# Reshaping a nanobody against RuvA

The starting design is a 118-residue nanobody set against helices and loops of RuvA, a Holliday junction branch migration subunit from Legionellales. All structures and binding effects here are computed predictions, not laboratory measurements.

Target: MIGWLHGQIIDKHQPGKLVLDVNGVGYDVETSLNTFFQIENGNQPVGLHIHTIVREDALLLYGFLDKEERSLFRSLIKVNGVGPKLAMTVLSSISPKEFIQCIHQENAALLTKLPGIGKKTAERLVVEMRDSIKQFDGSVSDTFQKQAGSTHSQQEAISALEALGYKPQEAWKVMNKIDNGNKSCEQLIREALQILSSR

Starting nanobody: QLQLVESGGGLVQAGGSLRLSCTASGSTYFMGWFRQGPGKEREFVASIMILSGRIYYADSVKGRFTISRDNAKNTLYLQMNSLKSEDTAVYYCAAFADASYAGADVHWGKGTRVTVSS

This is the structural model for those sequences.
């Protein structure tokens, strides 16, 4: 099984599909659209984490910029009715963080907005992924802490706003607008309430 | 079958502006612009994910080009400012249909030609 490829992009003509030249061997790799458009068309090599699917007539390689996205992909394809193409469509349509939040909030209605996901699949995703997204709680927490090592206050402030009756989406939207990484939880709450209460 | 109709190409002098349009015949979750210059391979220009609104630009066009969408008209726009001779290309609209299933191919328009003269 191929788990990692590092090389030069020699074909990037179709959205979500590229060819990676690794020491003279060209690998066909499919990525999410988010990954595809983030990869620069420069001369520098690209490293991708790979998920391999072997079929009788194909060797399919799915590429990811980080292990967290690959792990989420692997969890998605374990759900009945979710194949690799649908999983990549999900990862192209919303961020891994937004998807994990939908599962935490049991928001099947928002999941039905994703391409190729009907009501039954959305409900199955909420139910079947509830336990598997726990493996991302530390990673999601660590990601929040690293991006927001200064935003540990942000997570506390969002929890406080939710306790006051504000919706999580409103709390996150306002927090992303006001948090510069250097504010205390108390400052963030005070500023967010001024914005939210003036609406 | 999803159809993409492009318009707005033409001849313009360096430093000028053009606005490209692409109208889709059905719902899409991704729309974007690619271009193919003389003797070059097709390259990414700009894209928008319809649900999230997330926008990407190629480095070569950042700050000069602006992608936008009119949801009511199901139309994608590319405002091209400060045009350079290297922007001369056939510009293609690309989309994934909203009824996407695993293995669906990207839909391409026929292209609209932009020529930037010195």
């Amino acid at each position: 099984m191929i788990g990692w490829l590092h090389g030069q992009i020699i074909d990037k003509h179709q959205p979500g599909k590229l060819v990676l030249d690794v020491n003279g061997v060209g690998y066909d790799v499919e990525t999410s659209l988010n990954t595809f458009f983030q990869i620069e068309n420069g001369n520098q090599p690209v490293g991708l984490h790979i998920h391999t699917i072997v079929r009788e007539d194909a060797l399919l390689l799915y590429g990811f910029l980080d292990k967290e996205e690959r792990s989420l992909f692997r969890s998605l394809i374990k759900v009945n009715g979710v194949g690799p193409k649908l999983a990549m469509t999900v990862l192209s349509s919303i961020s891994p963080k937004e998807f994990i939040q939908c599962i935490h909030q049991e928001n099947a209605a928002l999941l039905t907005k994703l391409p190729g996901i009907g009501k039954k699949t959305a409900e199955r995703l909420v139910v079947e992924m509830r336990d598997s997204i726990k493996q991302f709680d530390g990673s999601v927490s660590d990601t929040f802490q690293k991006q927001a090592g200064s935003t540990h206050s942000q997570q506390e402030a969002i929890s406080a706003l939710e306790a006051l009756g504000y919706k999580p989406q409103e709390a996150w939207k306002v927090m992303n607008k006001i948090d510069n990484g250097n504010k205390s939880c108390e400052q963030l709450i005070r500023e967010a309430l001024q914005i939210l209460s003036s609406r | 079958q999803l159809q993409l109709v492009e318009s707005g190409g033409g001849l313009v002098q360096a430093g000028g502006s053009l606005r490209l349009s692409c109208t889709a015949s059905g719902s899409t979750y991704f729309m974007g612009w690619f271009r193919q210059g003389p003797g070059k391979e097709r390259e990414f220009v700009a894209s928008i994910m319809i649900l999230s609104g997330r926008i990407y630009y190629a480095d070569s066009v950042k700050g000069r080009f602006t992608i936008s969408r009119d949801n009511a008209k199901n139309t994608l726009y590319l405002q091209m400012n400060s045009l350079k001779s290297e922007d001369t290309a056939v510009y293609y609209c690309a989309a994934f249909a909203d009824a996407s299933y695993a293995g669906a191919d990207v839909h391409w328009g026929k292209g609209t030609r932009v020529t930037v003269s010195s």

Numbering runs sequentially along each chain, with no antibody scheme. Binder F30, F34, F44, Y56 and F96 cover a hydrophobic patch formed by target P15, L33 and F37. Binder Y29, M49 and L51 reach a second region around target T89, S92 and K113 to P115.

Each mutant is built from and compared with the reference, the best design so far. Replacements are always in the binder.

## 1. What does M49F + Y56D + F96A do?

Result: The combination is computed to be strongly unfavorable.

In the reference, binder M49 and F96 lie against target L33, while binder Y56 covers target F37 and hydrogen-bonds to target N34. The mutant cannot be placed reliably, so lost packing is only a plausible explanation.

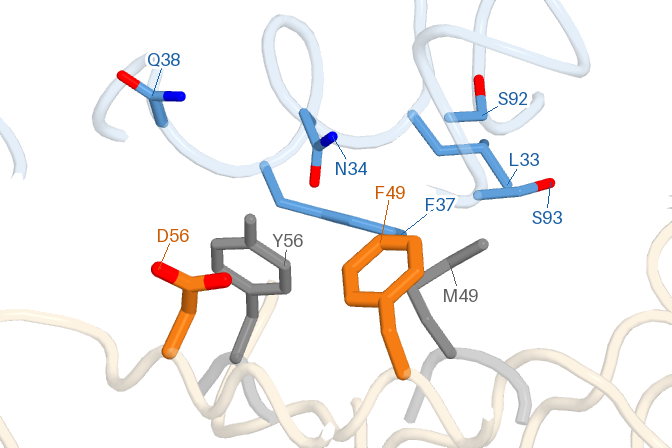
M49F and Y56D near target L33, N34 and F37, with old side chains gray, new ones orange and target residues blue. These views use one predicted model apiece and draw its polar contacts as dashes; the text counts only contacts that most of the models share.

## 2. How does L51R + F96S fare?

Result: This pair is computed to be unfavorable.

Arginine keeps leucine's contacts with target K113 and L114 and hydrogen-bonds to their backbone. Serine, however, loses the ring's contact with target L33, and the binder shifts. The new polar bonds may not repay the lost hydrophobic cover.

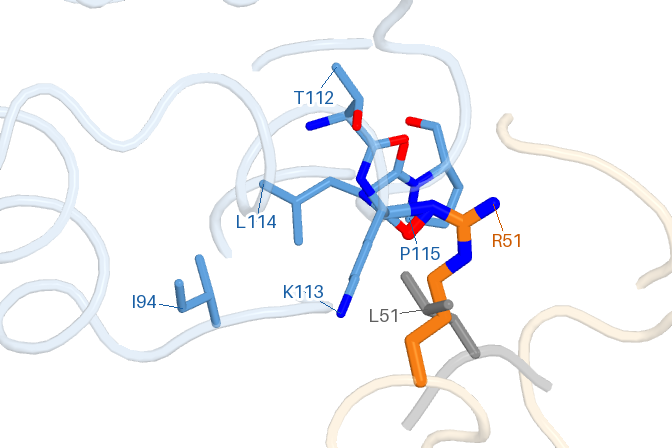
L51R beside target K113, L114 and P115.

## 3. What about S47L + F96V + D98Y?

Result: Together they are computed to be highly unfavorable.

Leucine stays on target F37, and tyrosine gains a hydrogen bond to the backbone of target K113. But valine falls short of target L33, and binder F30 leaves target F37 as the pose moves, suggesting a poorly covered patch.

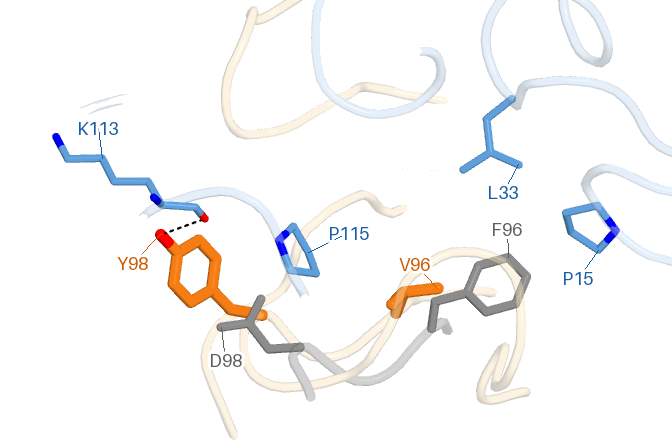
D98Y and F96V with target P15, L33, K113 and P115.

## 4. What follows from Y101F + A102V?

Result: The change is computed to be favorable, and this mutant becomes the reference.

Neither original residue makes much contact. In a shifted pose, phenylalanine meets target K85 and L86. Valine nestles against target L33, M88 and T89, its backbone hydrogen-bonding to that threonine, and the backbone of binder G103 bonds to target K17. Engaging this loop probably explains the gain, though neither replacement is tested alone.

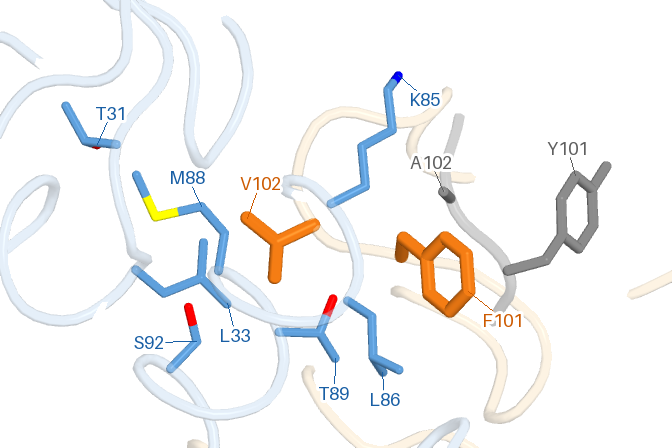
A102V and Y101F near target L33, K85, M88 and T89, with the old binder overlaid on the new pose.

## 5. How does L51N compare?

Result: Asparagine is computed to be unfavorable here.

Leucine rests on target I94 and L114, whereas asparagine only grazes the area. A polar amide is presumably a poor partner for these aliphatic side chains.

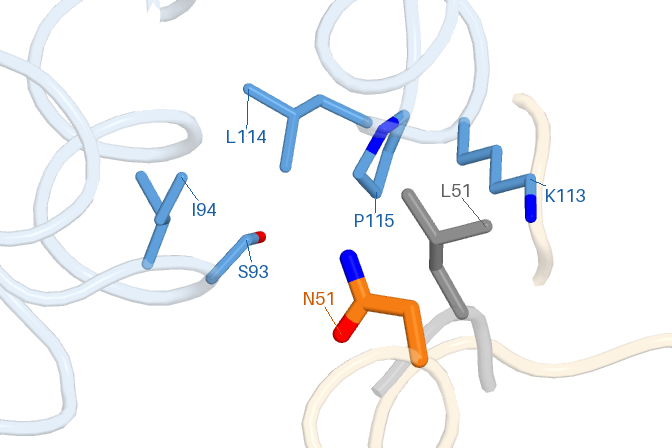
L51N beside target I94, K113 and L114.

## 6. What happens with F30S?

Result: This single replacement is computed to be strongly unfavorable.

Phenylalanine spans target P15, L33 and F37, while serine scarcely reaches the leucine. The binder shifts, and its Y29 and M49 lose target T89 and S92, respectively. The ring appears to anchor the wider interface.

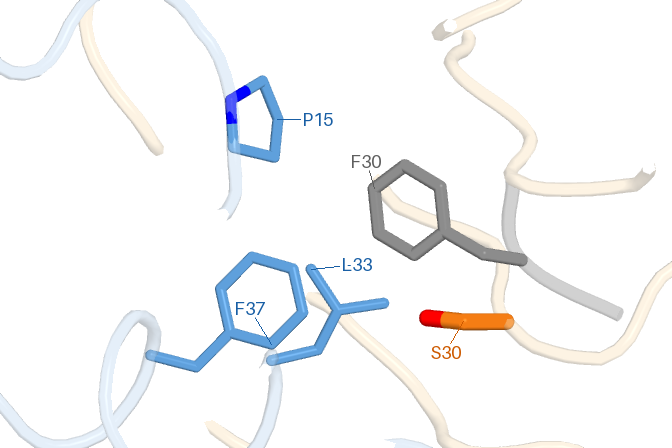
F30S with target P15, L33 and F37.

## 7. Where does F96V + D98M lead?

Result: The mutant is computed to be unfavorable.

Methionine gains packing against target P115, which aspartate only brushes. Valine gives up the ring's contacts with target P15 and L33, which may matter more.

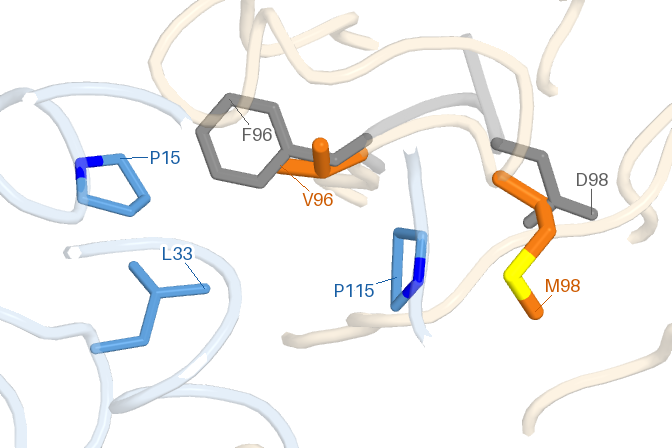
D98M and F96V near target P15, L33 and P115.

## 8. What is the effect of Y29F?

Result: Removing the hydroxyl is computed to be favorable, and Y29F joins the reference.

Both rings contact target T89 and P115, and only scattered packing changes occur elsewhere, so the contacts offer no clear explanation. The site may simply prefer a less polar ring.

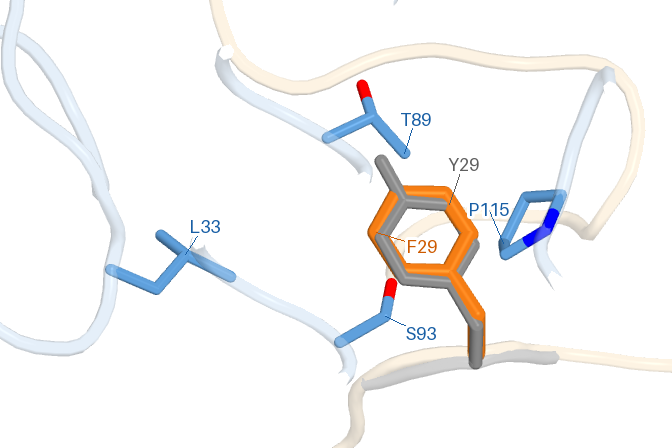
Y29F near target T89 and P115, with the old binder overlaid on the new pose.

## 9. How does M49I + I55T + A104S turn out?

Result: The set is computed to be roughly neutral, so the reference stays.

Isoleucine keeps methionine's contact with target L33 and trades target S92 for S93. Binder positions 55 and 104 have little contact before or after, consistent with the flat outcome.

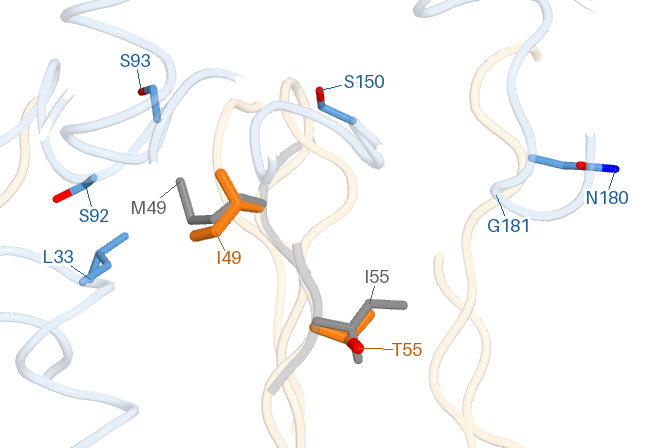
M49I and I55T with target L33, S92, S93 and N180.

## 10. What does L51M + Y56Q + D105Q bring?

Result: These replacements are computed to be very unfavorable.

Methionine preserves packing with target K113 and L114. Binder Q56 still touches target F37 but loses the hydrogen bond to target N34, and neutralizing binder D105 removes a salt bridge to target K17. Either polar loss could contribute.

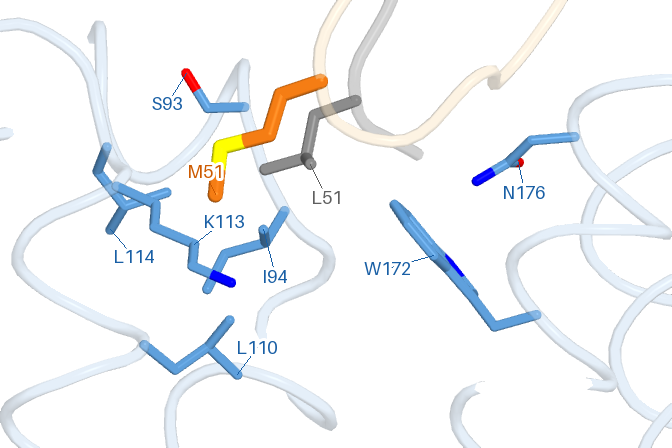
L51M among target I94, L110, K113 and L114.

## 11. How about A104Q + V106F?

Result: The pairing is computed to be unfavorable.

Glutamine reaches target K85, and phenylalanine lies against target Q14 and P15. However, the backbone hydrogen bond from binder position 106 to target Q14 disappears, as does binder D105's salt bridge. The added bulk may unsettle the loop.

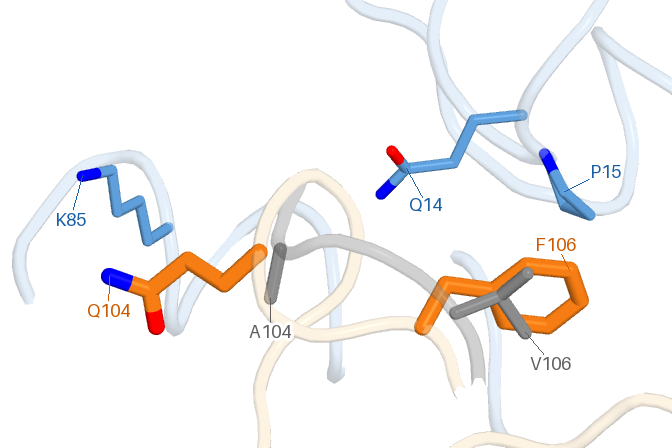
V106F and A104Q beside target Q14, P15 and K85.

## 12. What comes of I50Q + Y56T + V102S?

Result: The outcome is computed to be strongly unfavorable.

Serine abandons valine's seat on target L33, M88 and T89, threonine lacks tyrosine's hydrogen bond to target N34, and the pose moves. Binder position 50 has no stable contact either way, making the other replacements likelier causes.

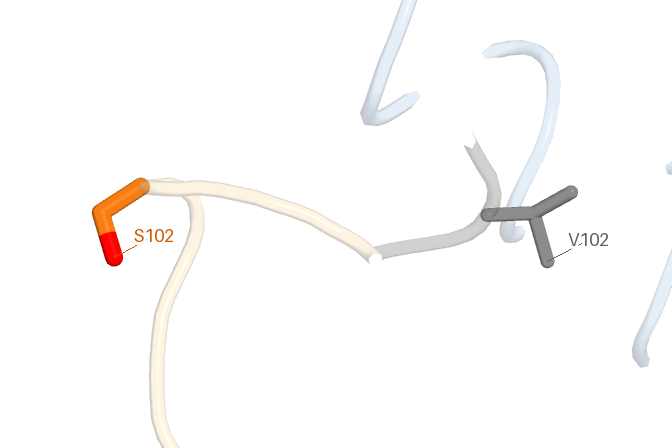
V102S with the old binder overlaid on the new pose and no target residue near enough to draw.

## 13. What does F96Y + A104S change?

Result: The effect is computed to be about neutral, and the reference is kept.

Tyrosine retains contact with target L33 and swaps packing on target P15 for a hydrogen bond to its backbone. Serine remains peripheral. Since every mutant with a smaller residue at binder position 96 fares worse, the ring seems to be what counts.

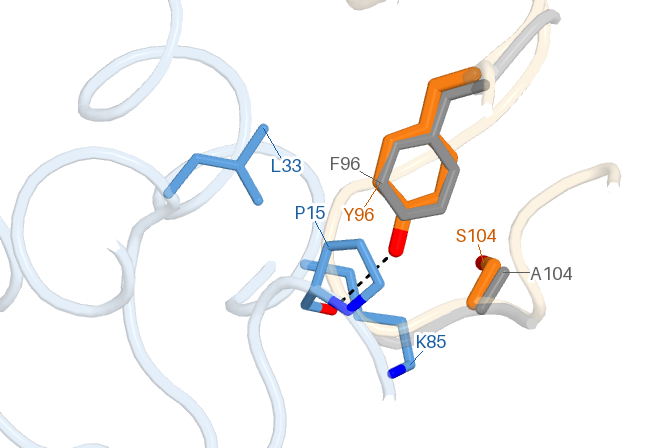
F96Y and A104S with target P15, L33 and K85.

## 14. How does M49Y perform?

Result: Tyrosine is computed to be highly unfavorable at this position.

Like methionine, it touches target L33 and S92, although binder Y56 loses its packing with target N34. That hardly explains so large an effect. A rigid ring may fit badly where methionine and isoleucine are tolerated.

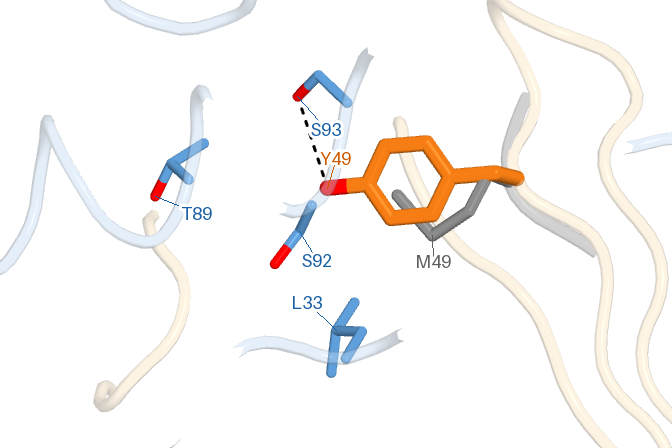
M49Y near target L33, T89 and S92.

## 15. What happens with F101Y + V102P?

Result: This mutant is computed to be strongly unfavorable.

Tyrosine keeps the contact with target K85. Proline still touches target T89 but loses target L33 and M88, and binder D105's salt bridge breaks. The backbone hydrogen bond to target T89 also goes, plausibly because proline has no amide hydrogen.

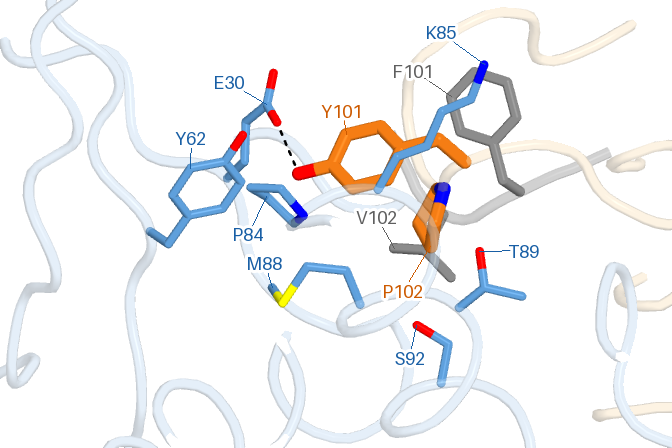
V102P and F101Y beside target K85, M88 and T89.

## 16. What does F101L do?

Result: The replacement is computed to be unfavorable.

Leucine touches target L86 and T89 as well as K85, yet binder D105 loses its salt bridge to target K17. An aromatic ring may hold the loop in a better arrangement.

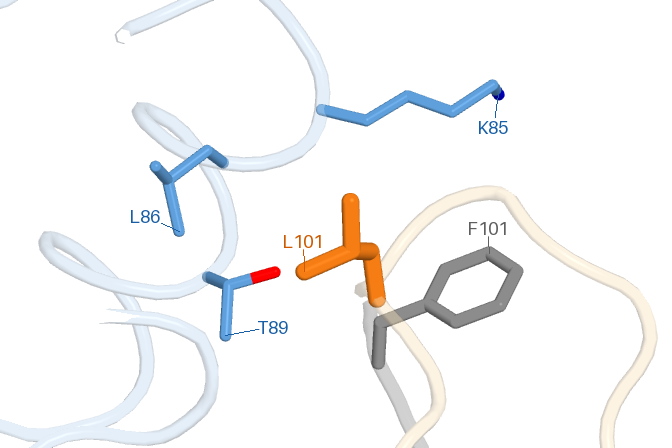
F101L with target K85, L86 and T89.

## 17. How does F29V + R54Q compare?

Result: Jointly, they are computed to be very unfavorable.

Valine keeps target P115 but loses target T89. Glutamine drops the salt bridge that binder R54 makes to target E98 in the reference. The pose also shifts and binder D105's salt bridge is lost, so no single cause stands out.

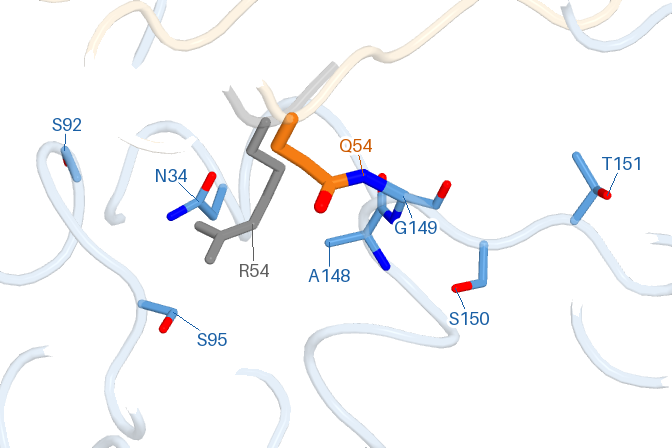
R54Q near target N34, S92 and S95.

## 18. Where does M49I + L51F + F101Y lead?

Result: The combination is computed to be favorable and becomes the reference.

Phenylalanine extends leucine's contacts with target K113 and L114 to target S93, I94 and L110. Isoleucine stays on target L33, tyrosine stays on target K85, and binder E41 gains a hydrogen bond to target H13. Fuller packing by binder F51 is a plausible reason, though it is not isolated.

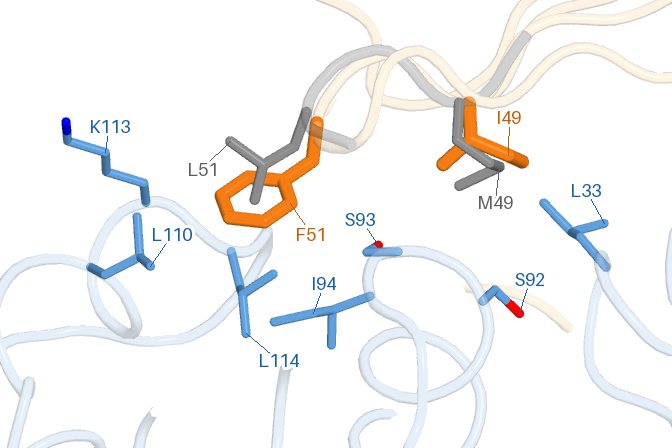
L51F and M49I among target L33, S93, I94, L110 and L114.

## What the predictions favor

The best design is mutant 18, carrying Y29F + M49I + L51F + A102V, with position 101 back to tyrosine. It is computed to be far more favorable than the start.

Final nanobody: QLQLVESGGGLVQAGGSLRLSCTASGSTFFMGWFRQGPGKEREFVASIIIFSGRIYYADSVKGRFTISRDNAKNTLYLQMNSLKSEDTAVYYCAAFADASYVGADVHWGKGTRVTVSS

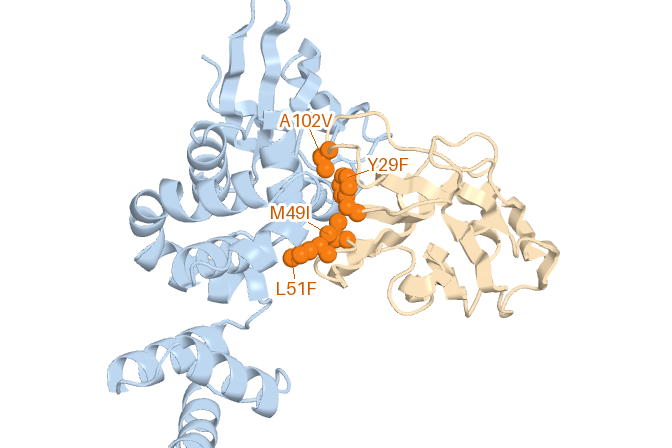
The final complex, with the target pale blue, the binder pale orange and side chains that differ from the start as orange spheres.

The predictions favor aromatic cover over target P15, L33 and F37, supplied by binder F30, Y56 and either phenylalanine or tyrosine at 96. Across the second region, they favor a binder with phenylalanine at 29, methionine or isoleucine at 49, and a large hydrophobic residue at 51. The binder's long loop does best with a ring at 101 and valine at 102, seated on target L33, M88 and T89.

The polar links that appear worth keeping join binder Y56 to target N34 and binder D105 to target K17. Single replacements in the binder argue against serine at 30, tyrosine at 49, asparagine at 51 and leucine at 101. Combined replacements suggest, less directly, avoiding smaller residues at 56 or 96, serine or proline at 102, and extra bulk at 104 and 106.